# Substitutions in a minibinder against an HxlR-family regulator

The target is an HxlR-family transcriptional regulator from Halobacteria.

Target sequence: MAETPDSATETADSSSPGHDCLCPLGGVMDLLSRRYAMQLVCVVDAIGPARYGDIEATFEEVSSSTLSTRLEELVDAGILSREQYDEIPPRVEYELTETGEELGERLEPLLRWAEEIDETELATGQSKER

Starting binder sequence: SSSDLDDDDIEELLEILDELEKIYEEYVEKVFKKYGNPELVKSAYAFIKVLRKIKEKGTKRALRQAIWLILRRIRILARILNQ

Co-folded model of the target and the binder:
């Protein structure tokens, strides 16, 4: 009974896709709404090919388990490709697929616009420091 | 001719990134002097190594992303210093 009756749409109705809502959030959009997913696309785009440690170095506040899970999800969704080279120890690299490159192009202006909104607030935010 | 325009943009982005790296290192130093967090210095070094990889890739889009990444880090440190 964690859910109220009909408003509990996290089930079948939500999974039946964008036909039922004005702002469909399924498939790729559901993945992108998860923490760090969009940033990971942009980071891998910038570095690529990127090792895990290179990617991790661009984040200051992400757990290894969260980062690994997001990378796996992006690979499973066909946004990233993961290549393992048979070395000792094995070397693993991530790159954008062609689909991932298209996604990155669309994400960059969105994320930059979002950062500009935050920067404007910081710039007009008052310097009551010191 | 058209690639000439892209090369000019790339050099401008590289210059901006170089300036931001200097600013970032200054903020890292200020925060370290105030709070003595050696993990900050290690994280900054690792991040700068990643920026070098991005500069070697050298595309306009990669450099724009690098600028976004370093601006985010500067912003975080600036907030720390203002508190």
């Amino acid at each position: 009974m964690a859910e109220t009756p009909d408003s509990a749409t996290e089930t079948a109705d939500s999974s039946s896709p964008g036909h039922d809502c004005l702002c469909p959030l399924g498939g790729v959009m559901d993945l992108l709404s998860r923490r760090y997913a969009m940033q990971l696309v942009c980071v891998v785009d910038a570095i690529g090919p990127a090792r895990y440690g290179d990617i991790e170095a661009t984040f200051e506040e992400v757990s290894s388990s969260t980062l690994s899970t997001r990378l796996e999800e992006l690979v499973d969704a066909g946004i990233l490709s993961r290549e393992q080279y048979d070395e000792i120890p094995p070397r693993v690299e991530y790159e954008l697929t062609e689909t991932g490159e298209e996604l990155g192009e669309r994400l960059e202006p969105l994320l930059r616009w979002a950062e500009e909104i935050d920067e404007t607030e910081l710039a007009t935010g008052q310097s009551k420091e010191r | 001719s058209s690639s000439d325009l892209d090369d000019d943009d790339i050099e401008e982005l590289l210059e901006i990134l170089d300036e931001l790296e200097k600013i970032y290192e200054e903020y890292v130093e200020k925060v370290f002097k105030k709070y003595g967090n050696p993990e900050l210095v290690k994280s900054a070094y690792a991040f700068i190594k990643v920026l070098r990889k991005i500069k070697e890739k050298g595309t306009k889009r990669a450099l724009r992303q690098a600028i976004w990444l370093i601006l985010r880090r500067i912003r975080i440190l600036a907030r720390i210093l203002n508190q």

All structures and binding outcomes described here come from computation, and none has been measured.

## Trial 1: I54→L + L69→N

The starting design is the first template. Its I54, on helix 2, rests against target A46 and I47, and its L69, on helix 3, against target V43 and T58. Substituting leucine and asparagine is predicted to weaken binding, so the template stands. The variant has no reliable pose. Asparagine may be too polar for its site, but the leucine could also contribute.

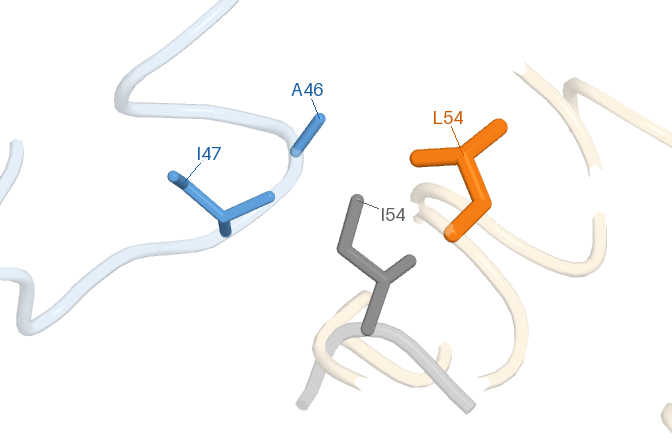
Binder I54→L beside target A46 and I47, with the old side chain gray, the new one orange and target residues blue. Throughout, dashed lines are the polar contacts of just the one model drawn; only those that persist from model to model count as bonds in the text.

## Trial 2: V50→I + L81→V

Binder V50, on helix 2, lies against target I47 and D54, while L81, late in helix 3, makes no lasting contact. The pair is predicted to be damaging and is dropped. The binder cannot be placed with confidence, so crowding by the larger isoleucine and valine's poorer helix propensity remain only possibilities.

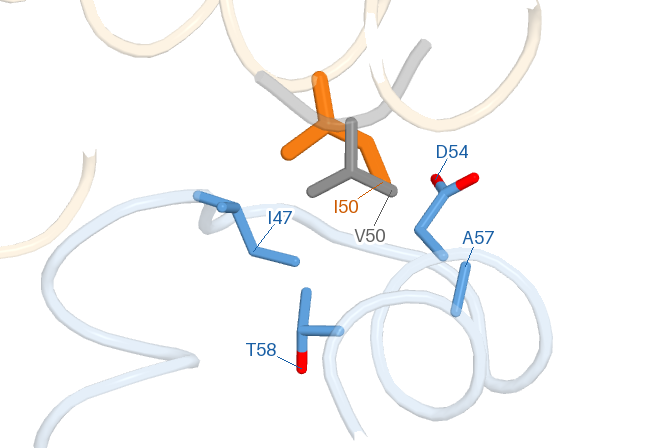
Binder V50→I among target I47, D54, A57 and T58.

## Trial 3: R72→N + L81→A

Neither R72 nor L81, both on binder helix 3, touches the target consistently. Replacing them is predicted to weaken binding, and the template is unchanged. No dependable pose emerges, and the contacts offer no explanation, although asparagine is generally unfavorable within a helix.

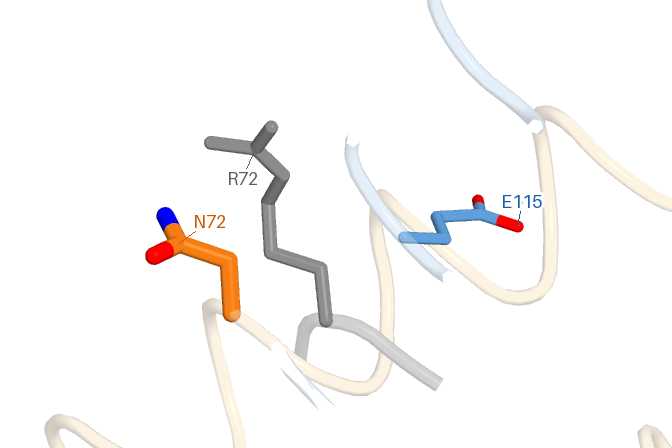
Binder R72→N near target E115.

## Trial 4: R61→Q + R64→L

On binder helix 3, R61 forms salt bridges with target D45 and E105 and leans against E105 and E108. Binder R64 sits near the like charge of target R112. Neutralizing both is predicted to be severely damaging, and neither substitution is kept. The pose is uncertain, but losing R61's charge pairing plausibly outweighs any relief of repulsion at position 64.

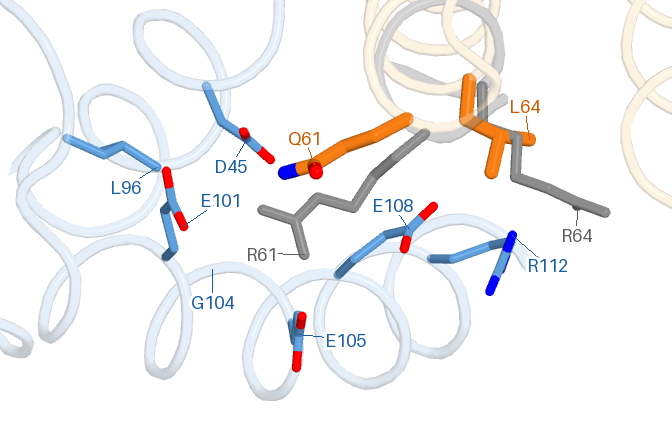
Binder R61→Q + R64→L, laid onto the earlier pose, near target D45, E105, E108 and R112.

## Trial 5: W68→L

Binder W68, on helix 3, contacts target L111 and hydrogen-bonds to E115. Leucine here is predicted to strengthen binding greatly, and the variant becomes the template. L68 gives up the hydrogen bond and nestles against target L111, R112 and E115. The smaller side chain probably fits better than an indole against L111 and the aliphatic stems of the charged residues.

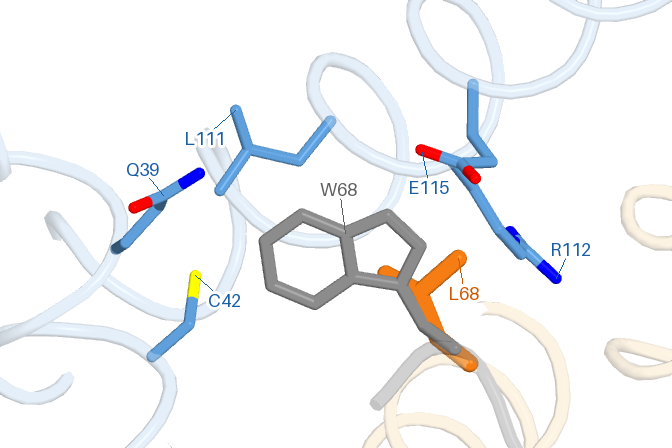
Binder W68→L with target Q39, C42, L111, R112 and E115.

## Trial 6: I16→K

I16 lies on binder helix 1, with no persistent target contact. Lysine is predicted to be advantageous and joins the template. K16 makes no steady contact either, and binder F47 loses its packing against target T58, so the contacts do not explain the gain. A long-range attraction to this acidic target is one possibility.

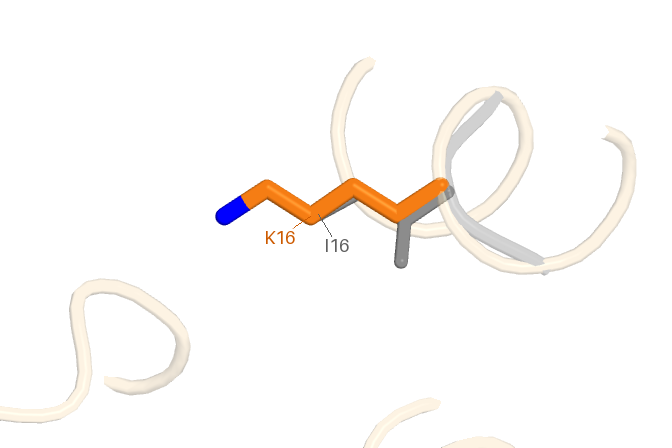
Binder I16→K, with no target residue near enough to draw.

## Trial 7: R64→K + R73→M

On the template's helix 3, R64 now pairs with target E108 while staying close to R112, and R73 hydrogen-bonds to the backbone of target A57. Together the substitutions are predicted to weaken binding and are set aside. K64 touches E108 without a salt bridge and still faces R112, while M73 only grazes target A57, T58 and E60. The lost polar interactions may outweigh new packing of binder L5 and F47 against target R112 and T58.

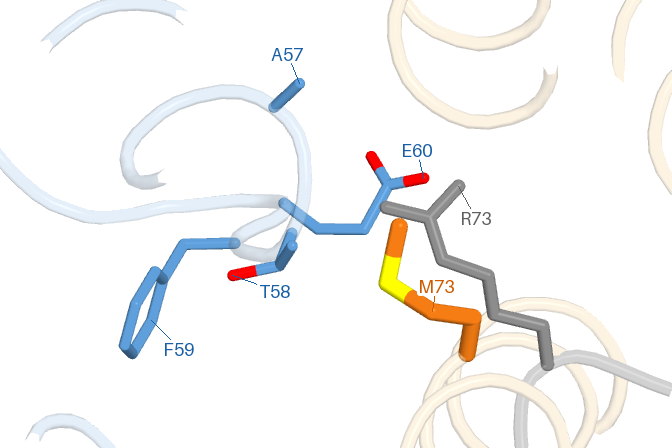
Binder R73→M beside target A57, T58, F59 and E60.

## Trial 8: E21→M + L71→K

Binder E21, on helix 1, and L71, on helix 3, both lack a regular partner on the target. This pair is predicted to strengthen binding and is carried forward. K71 just brushes target E119, and binder F47 regains target T58. Both substitutions make the binder more positive, which may suit the acidic surface, but neither can be credited alone.

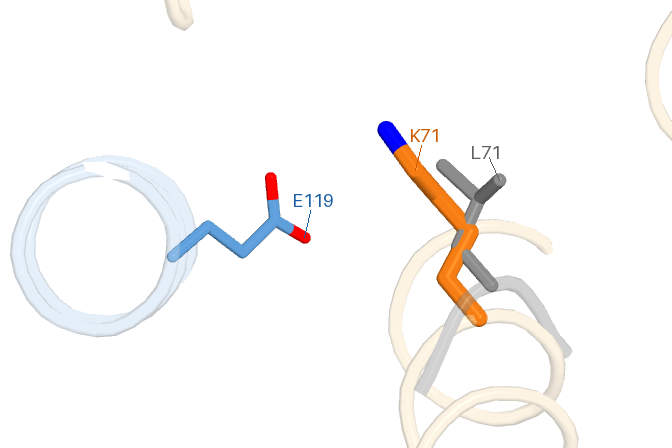
Binder L71→K near target E119.

## Trial 9: R61→V + I76→E

Binder R61 engages target D45, E105 and E108, and I76, farther along helix 3, rests on target E60. The combination is predicted to be damaging, leaving the template as it is. V61 scarcely reaches D45, and E76 scarcely reaches E60, though binder R72 gains contact with target E115. Both the lost salt bridges and an acid placed near an acid are plausible costs.

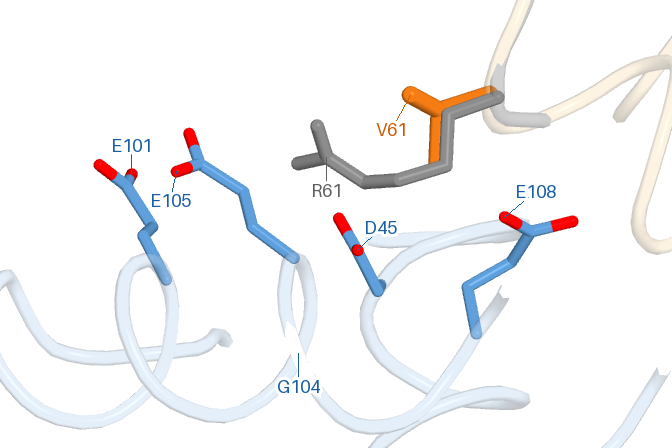
Binder R61→V with target D45, E101, G104, E105 and E108.

## Trial 10: R61→E

This substitution reverses the charge of binder R61, the partner of target D45 and E105. It is predicted to weaken binding sharply and is not kept. The binder adopts a different pose, in which its E61 makes only a glancing contact with target A46. Repulsion from the acidic cluster is the likely cause, consistent with the losses in both trials that made this position neutral.

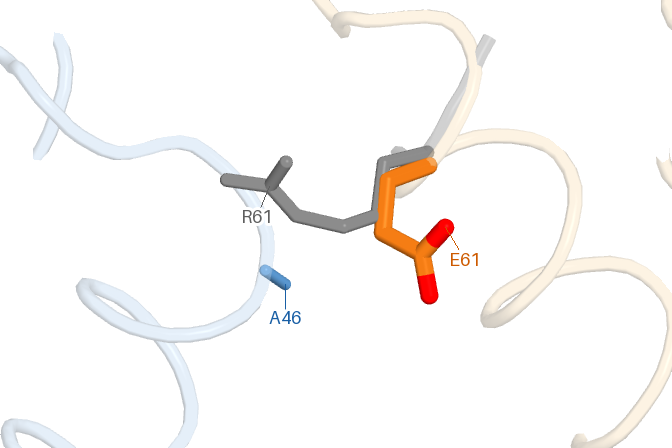
Binder R61→E near target A46, with the old binder laid onto the new pose.

## Trial 11: I70→V

I70, on binder helix 3, has no sustained contact with the target. Trimming it to valine is predicted to be tolerated, with essentially no change, and the template retains isoleucine. V70 also stays out of the interface, so the missing methyl group appears to matter little.

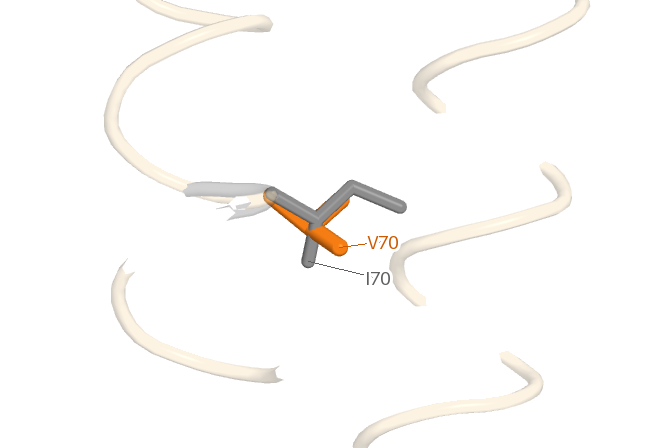
Binder I70→V, with no target residue close enough to show.

## Trial 12: S2→R + R75→E

Binder S2, on helix 1, makes a backbone hydrogen bond to target E116, and R75, on helix 3, a salt bridge with target E115. Weaker binding is predicted for the double substitution, which is discarded. R2 hardly touches E116, and E75 puts a negative charge beside E115. Turning attraction into repulsion probably hurts, although the lost hydrogen bond may share the blame.

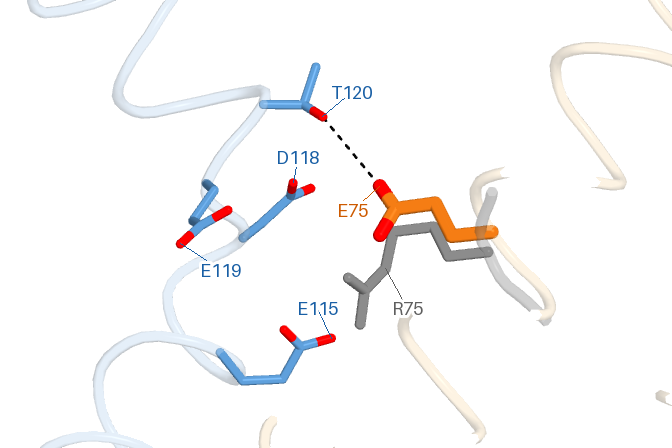
Binder R75→E with target E115, D118, E119 and T120.

## Trial 13: K57→I + R79→W

From binder helix 2, K57 hydrogen-bonds to the backbone of target D45 and G48, whereas R79, on helix 3, has no stable contact. These substitutions are predicted to be very damaging, and the template holds. I57 packs against target I47 but has no amine to offer the backbone carbonyls, a likely cost that cannot be separated from the tryptophan's effect. Binder K53 and I76 also lose their packing against target D54 and E60.

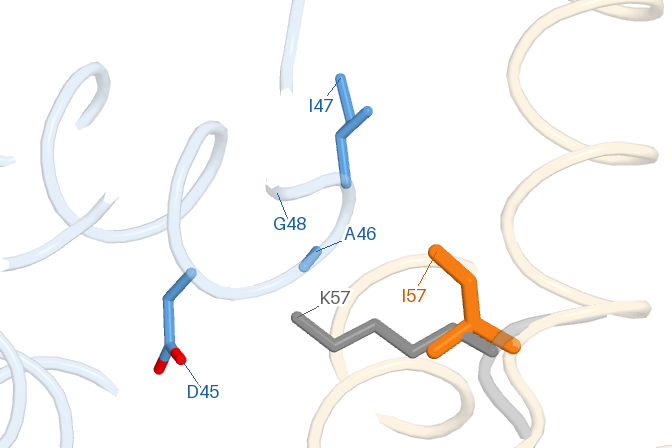
Binder K57→I beside target D45, A46, I47 and G48.

## Trial 14: I54→M + Q65→M

Binder I54 covers target A46 and I47 from helix 2, while Q65 meets target C42 and A46 from helix 3. Methionine at both is predicted to be advantageous, giving a new template. Each keeps the same partners, while binder V50 gains target T58 and binder R72 hydrogen-bonds to target Q39. Flexible, nonpolar side chains may mold better to this hydrophobic patch, though their separate contributions are unknown.

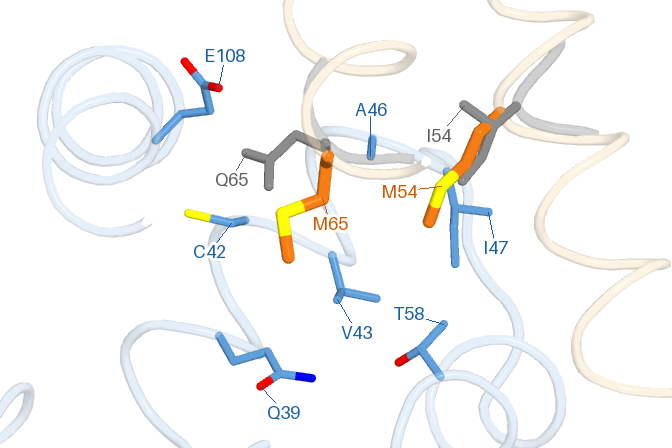
Binder I54→M + Q65→M around target C42, V43, A46 and I47.

## Trial 15: M54→K

The binder's new M54 lies over target A46 and I47. Lysine in its place is predicted to weaken binding greatly, so methionine stays. K54 keeps I47 and hydrogen-bonds to the backbone of target P49, but leaves A46. Binder R61 and M65 gain packing, yet on helix 2, V50, K53 and K57 lose interactions with target T58, D54 and D45, respectively. The charged tip probably avoids the nonpolar patch and unsettles its neighbors.

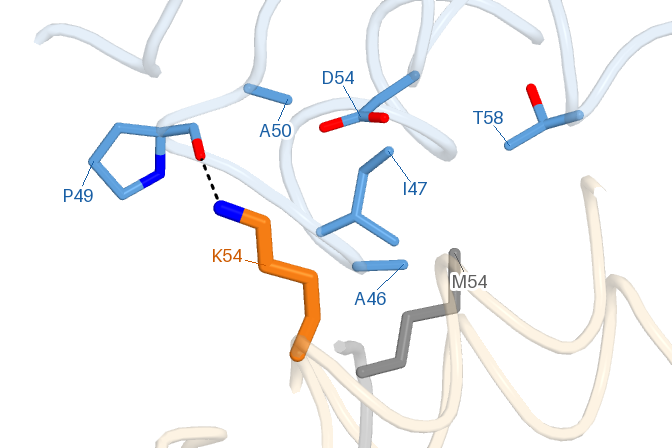
Binder M54→K with target A46, I47, P49, D54 and T58.

## Trial 16: M54→Q + R75→K

Here binder M54, over target A46 and I47, changes along with binder R75, which now bridges target E115 and E119. The prediction is a large loss of binding, and neither substitution is adopted. Q54 keeps only I47, and K75 trades its salt bridges for contact with target L122. Helix 2 loses the same interactions as with K54, suggesting that polarity at position 54 is again part of the problem.

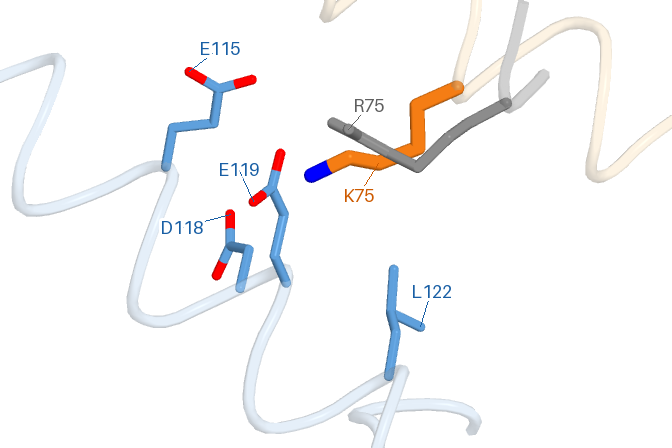
Binder R75→K with target E115, D118, E119 and L122.

## Trial 17: I76→K

Binder I76, on helix 3, sits against E60 in a target loop. Lysine is predicted to leave binding about the same, and the template keeps isoleucine. K76 forms a salt bridge with E60, which seems to be worth roughly as much as the packing it replaces.

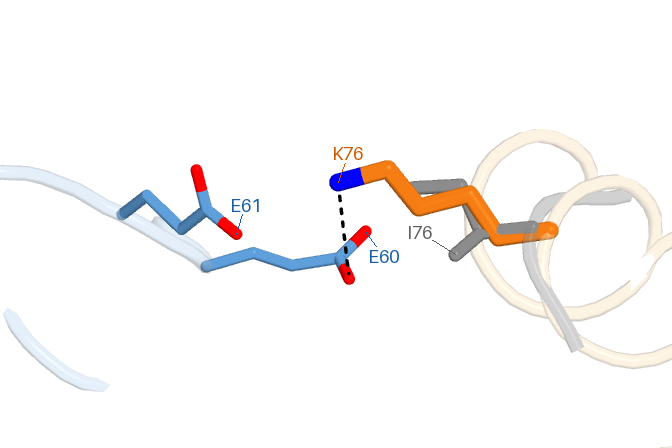
Binder I76→K beside target E60 and E61.

## The resulting design

The best design is the template from trial 14, carrying I16→K + E21→M + I54→M + Q65→M + W68→L + L71→K. It is predicted to bind far more strongly than the starting design, with a confidently modelled interface.

Final binder sequence: SSSDLDDDDIEELLEKLDELMKIYEEYVEKVFKKYGNPELVKSAYAFIKVLRKMKEKGTKRALRMAILLIKRRIRILARILNQ

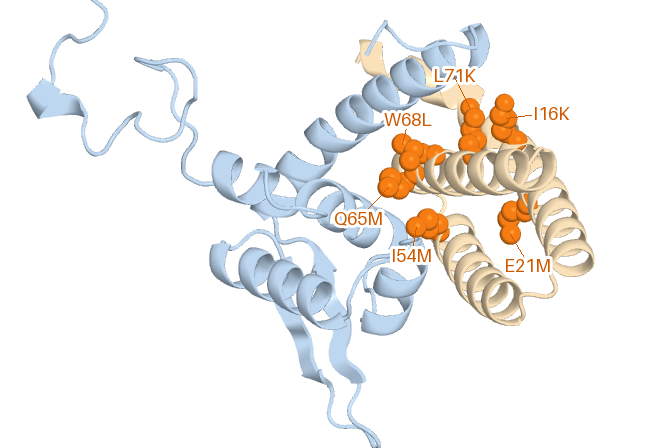
The whole final complex, with the target pale blue, the binder pale orange and side chains that differ from the start as orange spheres.

## What this target wants from a binder

The predictions favor a nonpolar center built from binder helices 2 and 3. M54, A62 and M65 cover the patch of target C42, A46 and I47, while binder F47, V50 and L69 gather around target T58. At binder position 68, facing target L111, leucine in place of tryptophan gives the clearest predicted gain from a single substitution.

Around that center, the predictions favor positive side chains: binder R61 at the target's D45, E105 and E108 cluster, K53 at target D54, and R72 and R75 toward target E115, with R75 also reaching E119. Binder K57 and R73 add hydrogen bonds to the target backbone, and position 76 accepts isoleucine or lysine.

They disfavor lysine at binder position 54 and an acid at 61. On the less direct evidence of paired substitutions, they also disfavor polar amides at 54 and 69, nonpolar replacements at 57, 61 and 73, and giving up arginine at 75, even for lysine.